# Reading a nanobody interface on an SCP2 domain, mutation by mutation

The target is an SCP2 domain-containing protein from a Chloroflexota bacterium, and the chain shown may be one domain of a longer protein. SCP2 domains are best known for binding lipids. The binder is a nanobody, numbered sequentially along the chain shown rather than by an antibody scheme.

Target sequence: MASVADIFKALPSRFNAEKAGSFNASVLFDLSGDDGGQWHVVIANGQCDVGEGSIDNPTATIRMAASDYADMVSGKLNPMAAFMTGKVKVEGDLNTVMKFQQIFGM

Starting nanobody: QVQLQQSGGGLVQAGGSLRLSCAASGRTSSIVVQGWFRQAPGKEREFVGGIFRKIPYVTYADSVRGRFTISRDDAKATVYLQMNSLKPEDTAVYYCATVDAKSRTLLLGGGPIWGQGTQVTVSS

Predicted complex (target, then binder):
């Protein structure tokens, strides 16, 4: 079972620069529970940067349990189902979250 | 405040088709996502599929992909579930659901708004 840290560490390898184009945005992941923590993903200038910790003024913030995030990445939990049932809460620009899904193949 | 009214459903032979409807009323401009869940006897409610109101994105559970299609009529604030090639395993109470947000900000309320449910029974 991959840890949340392993998941975020691997995320840049899934980055599709072609789908990203000139898109610039930042997403803060605020994961609760065991293996939780804060992580940020920034897309700018056709590149993806991932780091641990918070950032100022993210374009969107995703809040969910770390265990649910791991399930979502592994394919056990459909992202739209998670959103619709309140397992994923989004603050800020929802379109940015949807674009992130396209860019990272989720 | 949004209210959901479901229609459709019923009894059908395996291999057949049904179309379910879910009409939203009230403050429907705040709806972000509409979708379908189902609950078979003795099982937990499971996701079937969903569609965003303003983004061309739809997704389905693996068990129904290729057989079920979700569509919408934005003028009527109505979402449809076309169910083809039905199997006895598709027998369940089907619920439509919506998730509200007035803008790009945080979700309003804690969970989805559910329709009343409609029974779908697929006989072999």

The site on the target is mostly greasy. Its helices supply Met80, Ala81, Phe83, Met84, Thr85, Leu94, Asn95, Met98 and Gln101, a strand supplies Lys89, Val90 and Glu91, and loops add Asn78, Gly86, Val88 and Gly92.

The starting nanobody meets this surface with Val33 from CDR1, the framework residues Phe37 and Phe47, a CDR2 group (Phe52, Ile55, Tyr57, Thr59), and Val99, Leu106 and Leu107 from CDR3. Met80, Phe83, Met84 and Met98 take most of the contacts.

The structures and the verdicts below are all a prediction model's view of the interface; nothing here is a lab result. Each design is compared with the incumbent, the best design so far, which at first is the starting nanobody.

## Thr59 to Trp, Arg104 to Val, Pro112 to Asn

The Thr59 to Trp, Arg104 to Val, Pro112 to Asn design is predicted to bind less strongly than the incumbent, which stays. In CDR2, Thr59 hydrogen-bonds to target Asn78 and rests on Met80; Trp59 keeps Met80 and reaches Gln101, but the hydrogen bond goes. In CDR3, Arg104 sits only near Glu91 and Gly92, while Val104 touches Phe83 and Val90. Asn112 gains a hydrogen bond to the backbone of Met84, where Pro112 has only a marginal contact. Elsewhere, Tyr57 loses Met80. One possible reason is that tryptophan is too bulky for position 59, but three mutations came together and the fault can't be assigned.

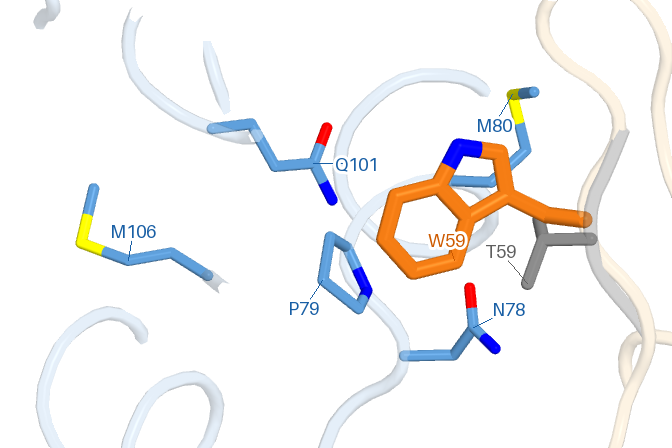
Thr59 to Trp in close-up, with the old side chain gray, the new one orange and target residues, including Asn78, Met80 and Gln101, in blue. The close-ups each come from a single predicted structure, whose polar contacts are dashed; a bond that most other predictions lack is treated as absent in the text.

## Thr59 to Ile, Leu107 to Trp

For the Thr59 to Ile, Leu107 to Trp design, the predicted binding affinity declines, so the incumbent stays. Ile59 gives up the hydrogen bond to Asn78 and touches Met80 and Met98 instead. In CDR3, Leu107 sits against Phe83, and Trp107 leaves that residue for Val90. Tyr57 again loses Met80, this time picking up Gln102. Tryptophan is much larger than leucine and may not fit where Leu107 sat, though the mutation at 59 could share the blame.

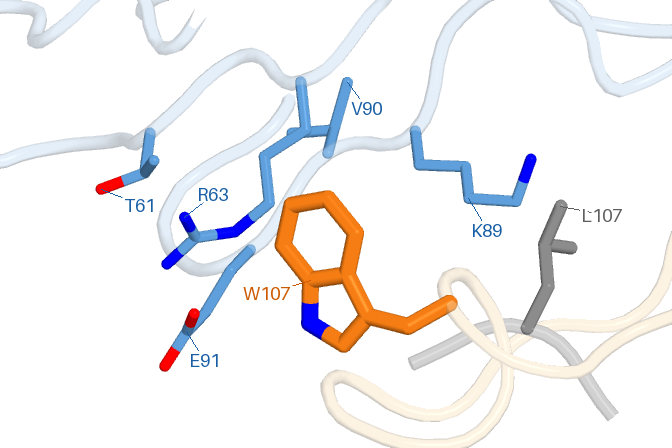
Leu107 to Trp, with the old binder laid onto the new pose, near target residues Arg63, Lys89, Val90 and Glu91.

## Tyr57 to Phe, Arg104 to Asn, Leu106 to Ser

Versus the incumbent, the Tyr57 to Phe, Arg104 to Asn, Leu106 to Ser design is predicted to be an equally good binder, and it isn't carried forward. Phe57 in CDR2 keeps both of Tyr57's partners, Met80 and Met98, which suggests the ring does the work there and the hydroxyl adds little. In CDR3, Asn104 hydrogen-bonds to the backbone of Phe83, Val88 and Val90, a big change from Arg104's faint contacts. Against that, Ser106 drops Leu106's contact with Glu91 and is only just near Lys89. The gain and the loss may offset each other.

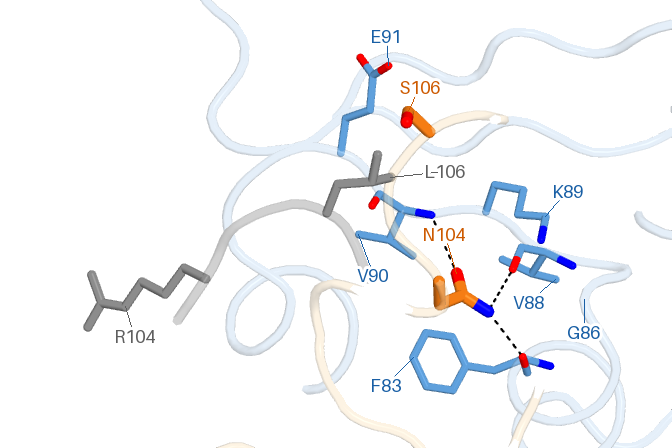
Arg104 to Asn and Leu106 to Ser, with the old binder laid onto the new pose, near target residues Phe83, Val88, Val90 and Glu91.

## Thr59 to Met, Ala97 to Ile

The Thr59 to Met, Ala97 to Ile design behaves, in the prediction, as a binder equivalent to the incumbent, which stays in place. Met59 keeps Met80 but loses the hydrogen bond to Asn78. At the base of CDR3, Ala97 is barely within reach of Met84, and Ile97 makes full contact with it. Phe37 also gains Ala81. The extra greasy contact may make up for the lost polar one.

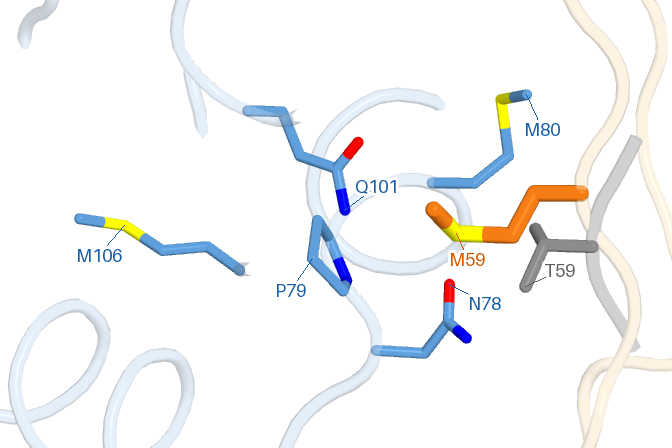
Thr59 to Met in close-up, near target residues Asn78, Met80 and Gln101.

## Phe52 to Tyr, Ala97 to Val, Thr105 to Asn

On the matter of Phe52 to Tyr, Ala97 to Val and Thr105 to Asn, predicted binding is about unchanged, and the incumbent stays. Tyr52 in CDR2 keeps Phe52's contacts with Met80 and Met98 and adds a hydrogen bond to Gln101. Val97 makes a fuller contact with Met84 than Ala97 does, while Asn105 loses Thr105's slight contact with Val90. Tyr57 swaps its contact with Met98 for a hydrogen bond to the backbone of Met106. The added contacts look favorable on paper, and nothing in them explains why the prediction doesn't move.

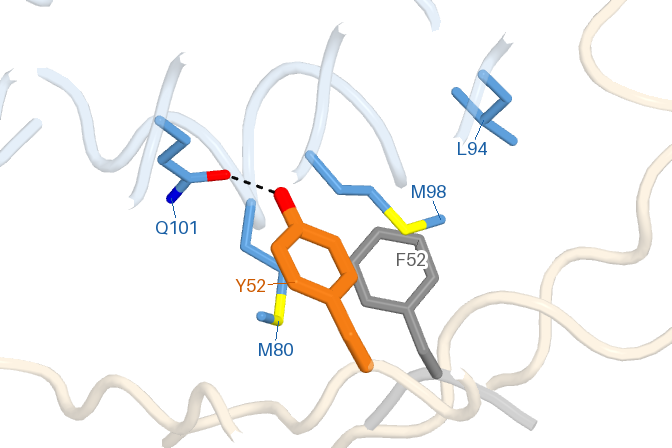
Phe52 to Tyr in close-up, near target residues Met80, Leu94, Met98 and Gln101.

## Ile55 to Gly, Lys102 to Arg, Arg104 to Gly, Leu107 to Ile

The modelling estimates that Ile55 to Gly, Lys102 to Arg, Arg104 to Gly and Leu107 to Ile together leave binding about the same, and none is kept. Gly55 has no side chain to replace Ile55's contact with Met98, and Gly104 loses Arg104's weak approach to Glu91 and Gly92. Position 102 touches nothing steadily either way. Ile107 trades Leu107's contact with Phe83 for a backbone hydrogen bond with Val90, which may help offset the losses.

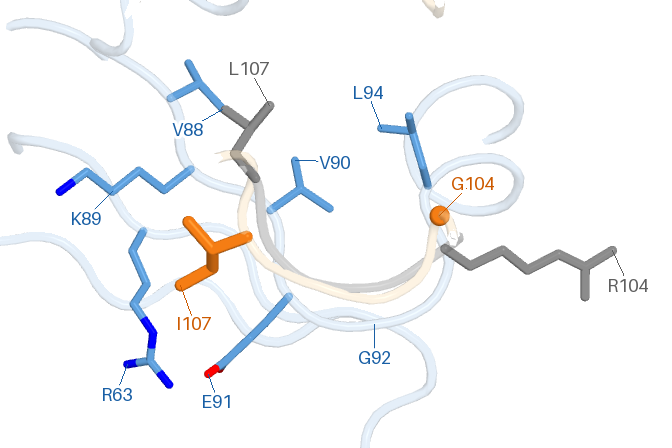
Leu107 to Ile and Arg104 to Gly in close-up, near target residues Val88, Val90, Glu91 and Gly92.

## Ala101 to Arg, Leu107 to Ile, Leu108 to Tyr

The Ala101 to Arg, Leu107 to Ile, Leu108 to Tyr design is predicted to bind more strongly than the incumbent and replaces it. All three mutations are in CDR3. Leu108 has no steady contact, whereas Tyr108 sits against Phe83, Val90 and Leu94, and its backbone hydrogen-bonds with Val90. Ile107 moves from Phe83 to Glu91, and Arg101 touches nothing steadily. Leu106 gains a backbone hydrogen bond with Gly92 and Pro112 gains Thr85, while Ile55 loses Met98. A large aromatic ring suits this greasy patch, so Tyr108 is the likeliest contributor, but it isn't tested alone.

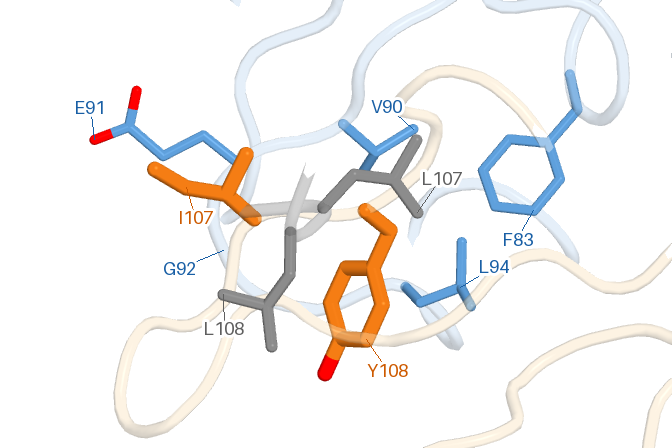
Leu108 to Tyr and Leu107 to Ile, with the old binder laid onto the new pose, near target residues Phe83, Val90, Glu91 and Leu94.

## Gly35 to Lys, Ile51 to Phe, Leu106 to Tyr, Pro112 to Ile

For the Gly35 to Lys, Ile51 to Phe, Leu106 to Tyr, Pro112 to Ile design, the predicted affinity falls a long way, and the incumbent stays. The model can't settle on a placement for this binder, so there are no new contacts to read. In the incumbent, Gly35 and Ile51 lie at the edge of Met84 and Met80, Leu106 touches Gly92 and shares a backbone hydrogen bond with it, and Pro112 meets Met84 and Thr85. A long, charged lysine beside Met84 is a plausible problem, though any of the four could contribute.

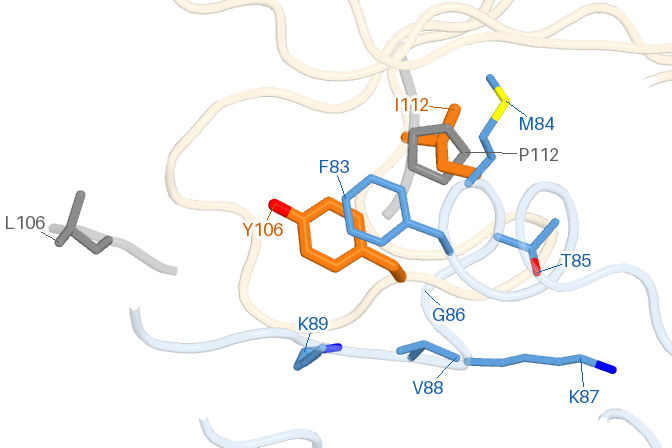
Leu106 to Tyr and Pro112 to Ile, with the variant laid onto the earlier design's pose, near target residues Met84, Thr85, Val88 and Lys89.

## Gln34 to Arg, Gly50 to Arg

Versus the incumbent, the Gln34 to Arg, Gly50 to Arg design is predicted to be a far weaker binder, and it is dropped. Gln34 in CDR1 lies close to Met84, and Gly50 at the start of CDR2 lies close to Met80, neither with a firm contact. With arginine at both, the model again finds no dependable placement. Two bulky positive charges facing methionines are a likely cause, but the design can't say which matters more.

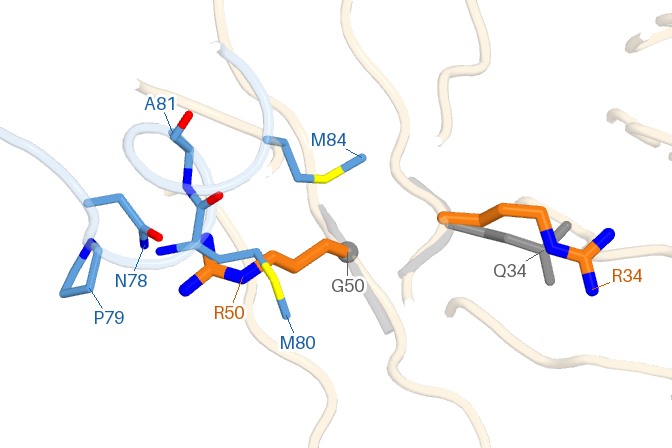
Gly50 to Arg and Gln34 to Arg, with the variant laid onto the earlier design's pose, near target residues Asn78, Met80, Ala81 and Met84.

## Tyr57 to Phe, Gly111 to Asp

The Tyr57 to Phe, Gly111 to Asp design behaves, in the prediction, as an improved binder, and it becomes the incumbent. Phe57 again keeps Met80 and Met98. Asp111, late in CDR3, comes only marginally near Met84, where Gly111 has no steady contact. Around them, Ile55 regains Met98, Thr59 regains its hydrogen bond to Asn78, and Gly110 forms a backbone hydrogen bond with Phe83, while Pro112 lets go of Met84 and Thr85. These regained contacts may account for the gain, but neither mutation can be credited alone.

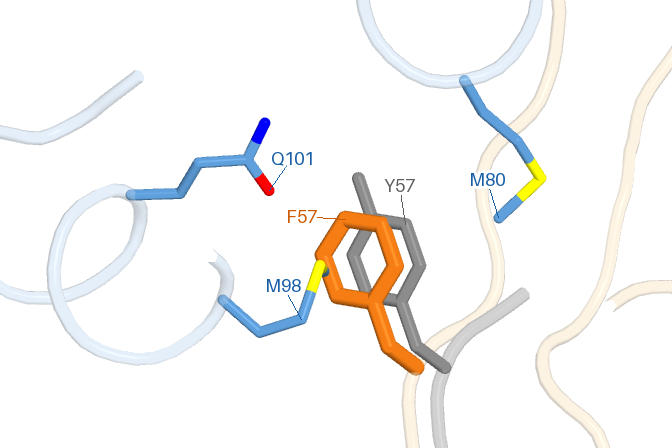
Tyr57 to Phe in close-up, near target residues Met80, Met98 and Gln101.

## Phe57 to Leu, Gly110 to Val

On the matter of Phe57 to Leu and Gly110 to Val, predicted binding suffers badly, and the incumbent stays. Leu57 loses Met98 and keeps only a faint contact with Met80. Val110 touches Lys89 but gives up Gly110's backbone hydrogen bond with Phe83. Thr59 loses Asn78 as well, and Pro112's return to Met84 doesn't compensate. Leucine lacks the flat ring that Tyr57 and Phe57 share, which may be part of the cost; the change at 110 may be the rest.

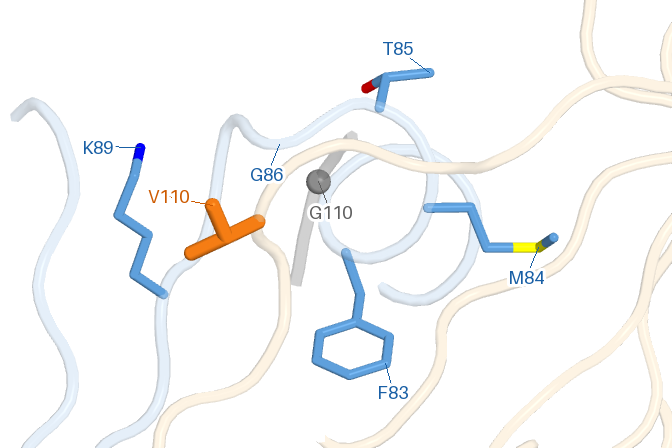
Gly110 to Val in close-up, near target residues Phe83, Met84, Gly86 and Lys89.

## Gly35 to Gln, Ile107 to Thr

The modelling estimates that Gly35 to Gln and Ile107 to Thr together greatly diminish binding, and the incumbent is kept. No reliable placement emerges. Before the change, Gly35 sits at the margin of Met84 and Ile107 rests on Glu91. Glutamine is uncharged, so charge may not be the whole problem at position 35; the added bulk may matter too. Thr107, smaller and more polar than isoleucine, could also contribute.

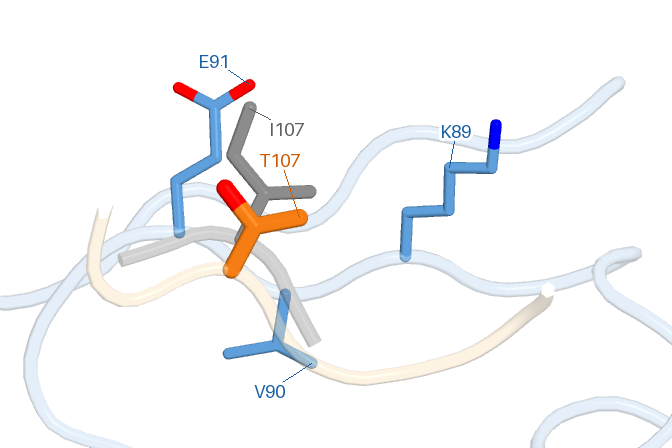
Ile107 to Thr in close-up, near target residues Lys89, Val90 and Glu91.

## Val99 to Ala, Leu106 to Phe, Tyr108 to Lys, Gly110 to Leu

The Val99 to Ala, Leu106 to Phe, Tyr108 to Lys, Gly110 to Leu design is predicted to bind far less strongly, so the incumbent stays. Lys108 loses everything Tyr108 had: Phe83, Val90, Leu94 and the backbone hydrogen bond with Val90. Ala99 keeps only a trace of Val99's contact with Met84 and loses Phe83. Phe106 and Leu110 touch Glu91 and Phe83, but the backbone hydrogen bonds at both positions vanish. Swapping an aromatic ring for a charged chain on a greasy patch is a likely contributor among the four.

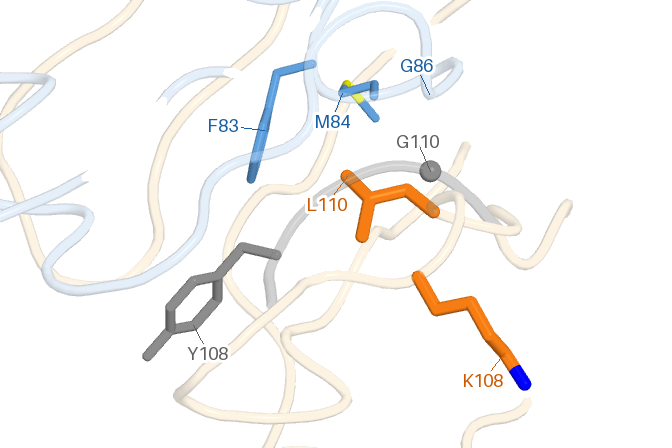
Tyr108 to Lys and Gly110 to Leu, with the old binder laid onto the new pose, near target residues Phe83, Met84 and Gly86.

## Phe52 to His, Ile55 to Leu, Ala97 to Leu, Asp111 to Tyr

For the Phe52 to His, Ile55 to Leu, Ala97 to Leu, Asp111 to Tyr design, the predicted affinity drops steeply, and the incumbent stays. Phe52 touches Met80, Leu94 and Met98, but His52 holds only Met98. Leu55 keeps Met98 and loses Asn95. Leu97 gains a fuller contact with Met84, and Tyr111 finds no steady partner. Val33 and Phe47 both lose Met80, and Gly110 loses its hydrogen bond with Phe83. Histidine is more polar than phenylalanine and probably suits this methionine-rich patch less well, though the damage is shared among four changes.

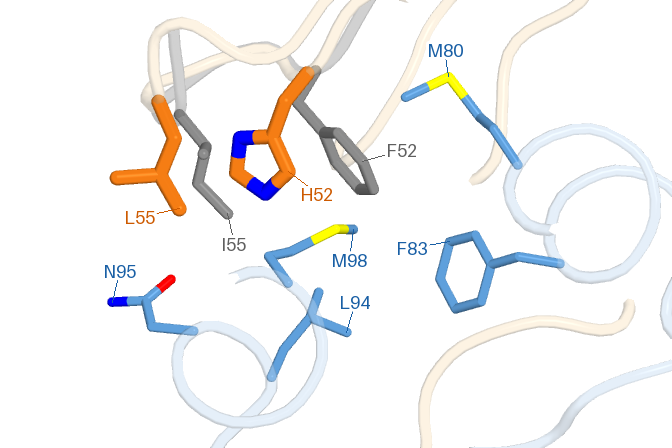
Phe52 to His and Ile55 to Leu in close-up, near target residues Met80, Leu94, Asn95 and Met98.

## Tyr108 to Trp, Gly109 to Asn

Versus the incumbent, the Tyr108 to Trp, Gly109 to Asn design is predicted to be the weaker binder, and it isn't kept. Trp108 holds all of Tyr108's contacts and adds a hydrogen bond to the backbone of Gly92. Asn109 makes a firmer contact with Lys89 than Gly109 does. Meanwhile Ile107 shifts from Glu91 to Lys89, and Val32 loses Phe83. The direct contacts look as good as before, so they don't explain the decline.

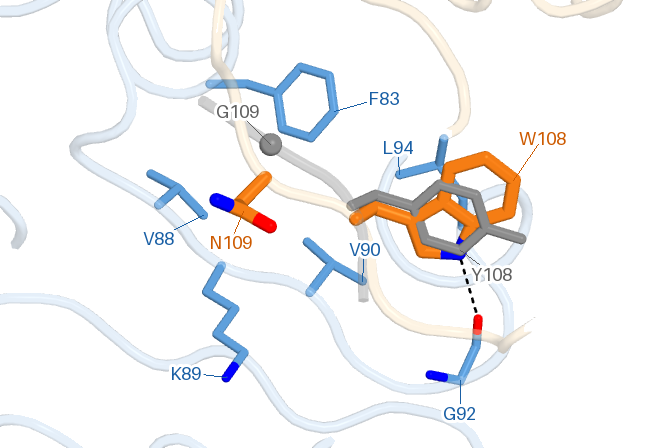
Tyr108 to Trp and Gly109 to Asn in close-up, near target residues Phe83, Lys89, Val90, Gly92 and Leu94.

## Val32 to Asn, Gly35 to Glu, Ala97 to Pro, Leu106 to Val

The Val32 to Asn, Gly35 to Glu, Ala97 to Pro, Leu106 to Val design behaves, in the prediction, as a badly compromised binder, and the incumbent stays. Asn32 moves from Phe83 to Leu94. Glu35 touches Met80 and Met84, and Pro97 also touches Met84. Val106 keeps the backbone hydrogen bond with Gly92, so that link isn't what fails. Val33 loses Met84 and Phe52 loses Met80. A negative charge set against two methionines is a likely part of the trouble.

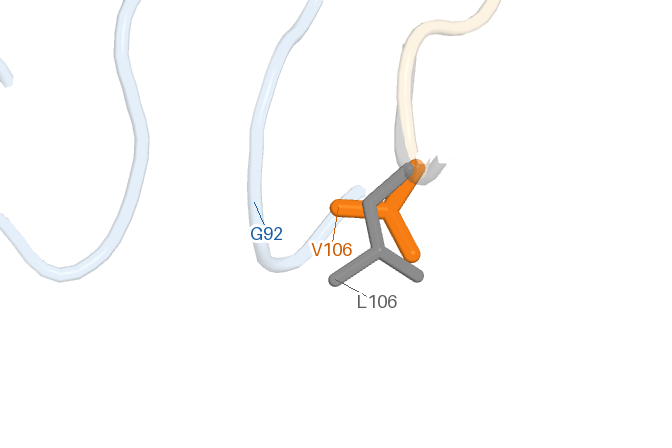
Leu106 to Val in close-up, near target residue Gly92.

## Gly35 to Arg, Tyr108 to Asp

On the matter of Gly35 to Arg and Tyr108 to Asp, predicted binding suffers severely, and the incumbent stays. The model has no trustworthy placement to offer. The mutations put a large positive charge beside Met84 and replace the ring that meets Phe83, Val90 and Leu94 with a small negative one. Both are probably poor matches for greasy surroundings, and the design can't separate them.

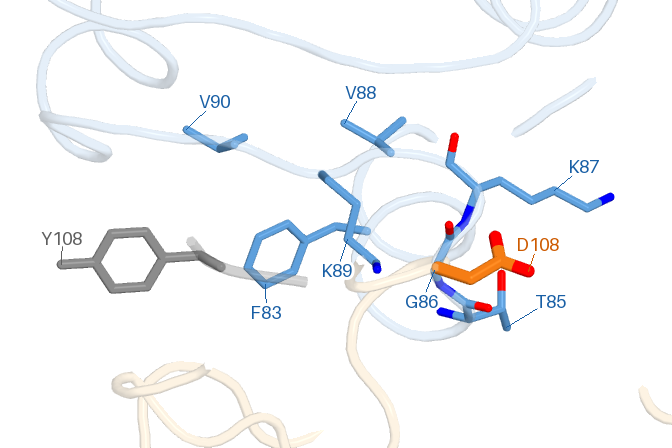
Tyr108 to Asp, with the variant laid onto the earlier design's pose, near target residues Phe83, Val88, Lys89 and Val90.

## Val32 to Ile, Val33 to Ala, Gln34 to Thr, Leu106 to Asn

The modelling estimates that Val32 to Ile, Val33 to Ala, Gln34 to Thr and Leu106 to Asn together improve binding, and this design becomes the incumbent. The contacts don't explain it. Ile32 is only marginally near Phe83 and Leu94, Ala33 thins out Val33's contacts with Met80, Phe83 and Met84, and Thr34 stays at the edge of Met80 and Met84. Asn106 keeps the backbone hydrogen bond with Gly92. Thr59 loses Asn78, and Tyr108 loses its side-chain contact with Val90. No single mutation can be credited.

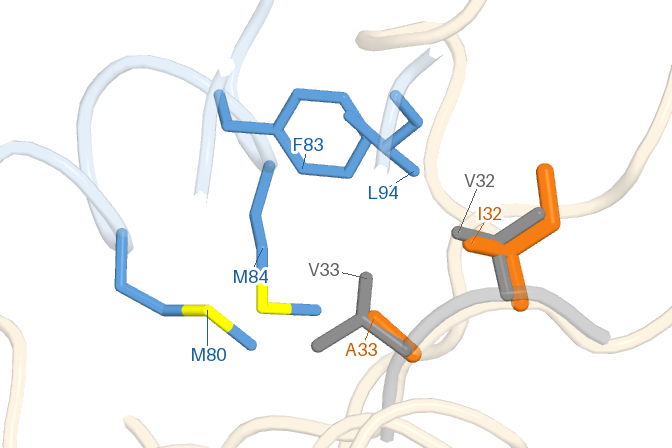
Val33 to Ala and Val32 to Ile in close-up, near target residues Met80, Phe83, Met84 and Leu94.

## The best design, and what this target wants

That last design is the overall best, and it is predicted to bind far better than the starting nanobody.

Final sequence: QVQLQQSGGGLVQAGGSLRLSCAASGRTSSIIATGWFRQAPGKEREFVGGIFRKIPFVTYADSVRGRFTISRDDAKATVYLQMNSLKPEDTAVYYCATVDRKSRTNIYGGDPIWGQGTQVTVSS

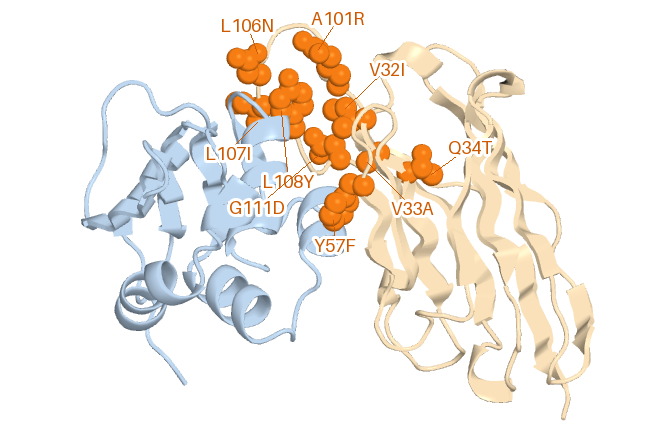
The whole final complex, with the target pale blue, the binder pale orange and the side chains that differ from the start shown as orange spheres.

The predictions favor a greasy, largely aromatic CDR2 over the target's Met80, Leu94 and Met98. Position 52 does well as Phe and about as well as Tyr, while His appears only in a far weaker design. Position 57 accepts Tyr or Phe, and Leu there coincides with a large loss. Thr59 is a reasonable choice, but its hydrogen bond to Asn78 seems dispensable: the design with Met59 does about as well without it, and the final design lacks it too.

In CDR3, position 108 favors Tyr, which meets Phe83 and Leu94 and pairs through its backbone with Val90. Trp, Lys and Asp all appear in designs predicted to be weaker, though always with other mutations. Position 107 suits Ile. Position 106 seems to matter mainly for its backbone bond with Gly92, since Asn serves in the best design, but that bond isn't sufficient, because Val106 keeps it in a poor one. Gly110 is best left alone: Val and Leu both remove its backbone bond with Phe83, each time in a far weaker design.

The clearest thing to avoid is replacing Gly35, close to Met84. Lys, Gln, Glu and Arg there all come with large predicted losses, though never in isolation. Arginine at both 34 and 50 looks equally unwelcome. One loose end is Lys102, which sits near the target's Lys89 with the same charge; no design here tests removing it.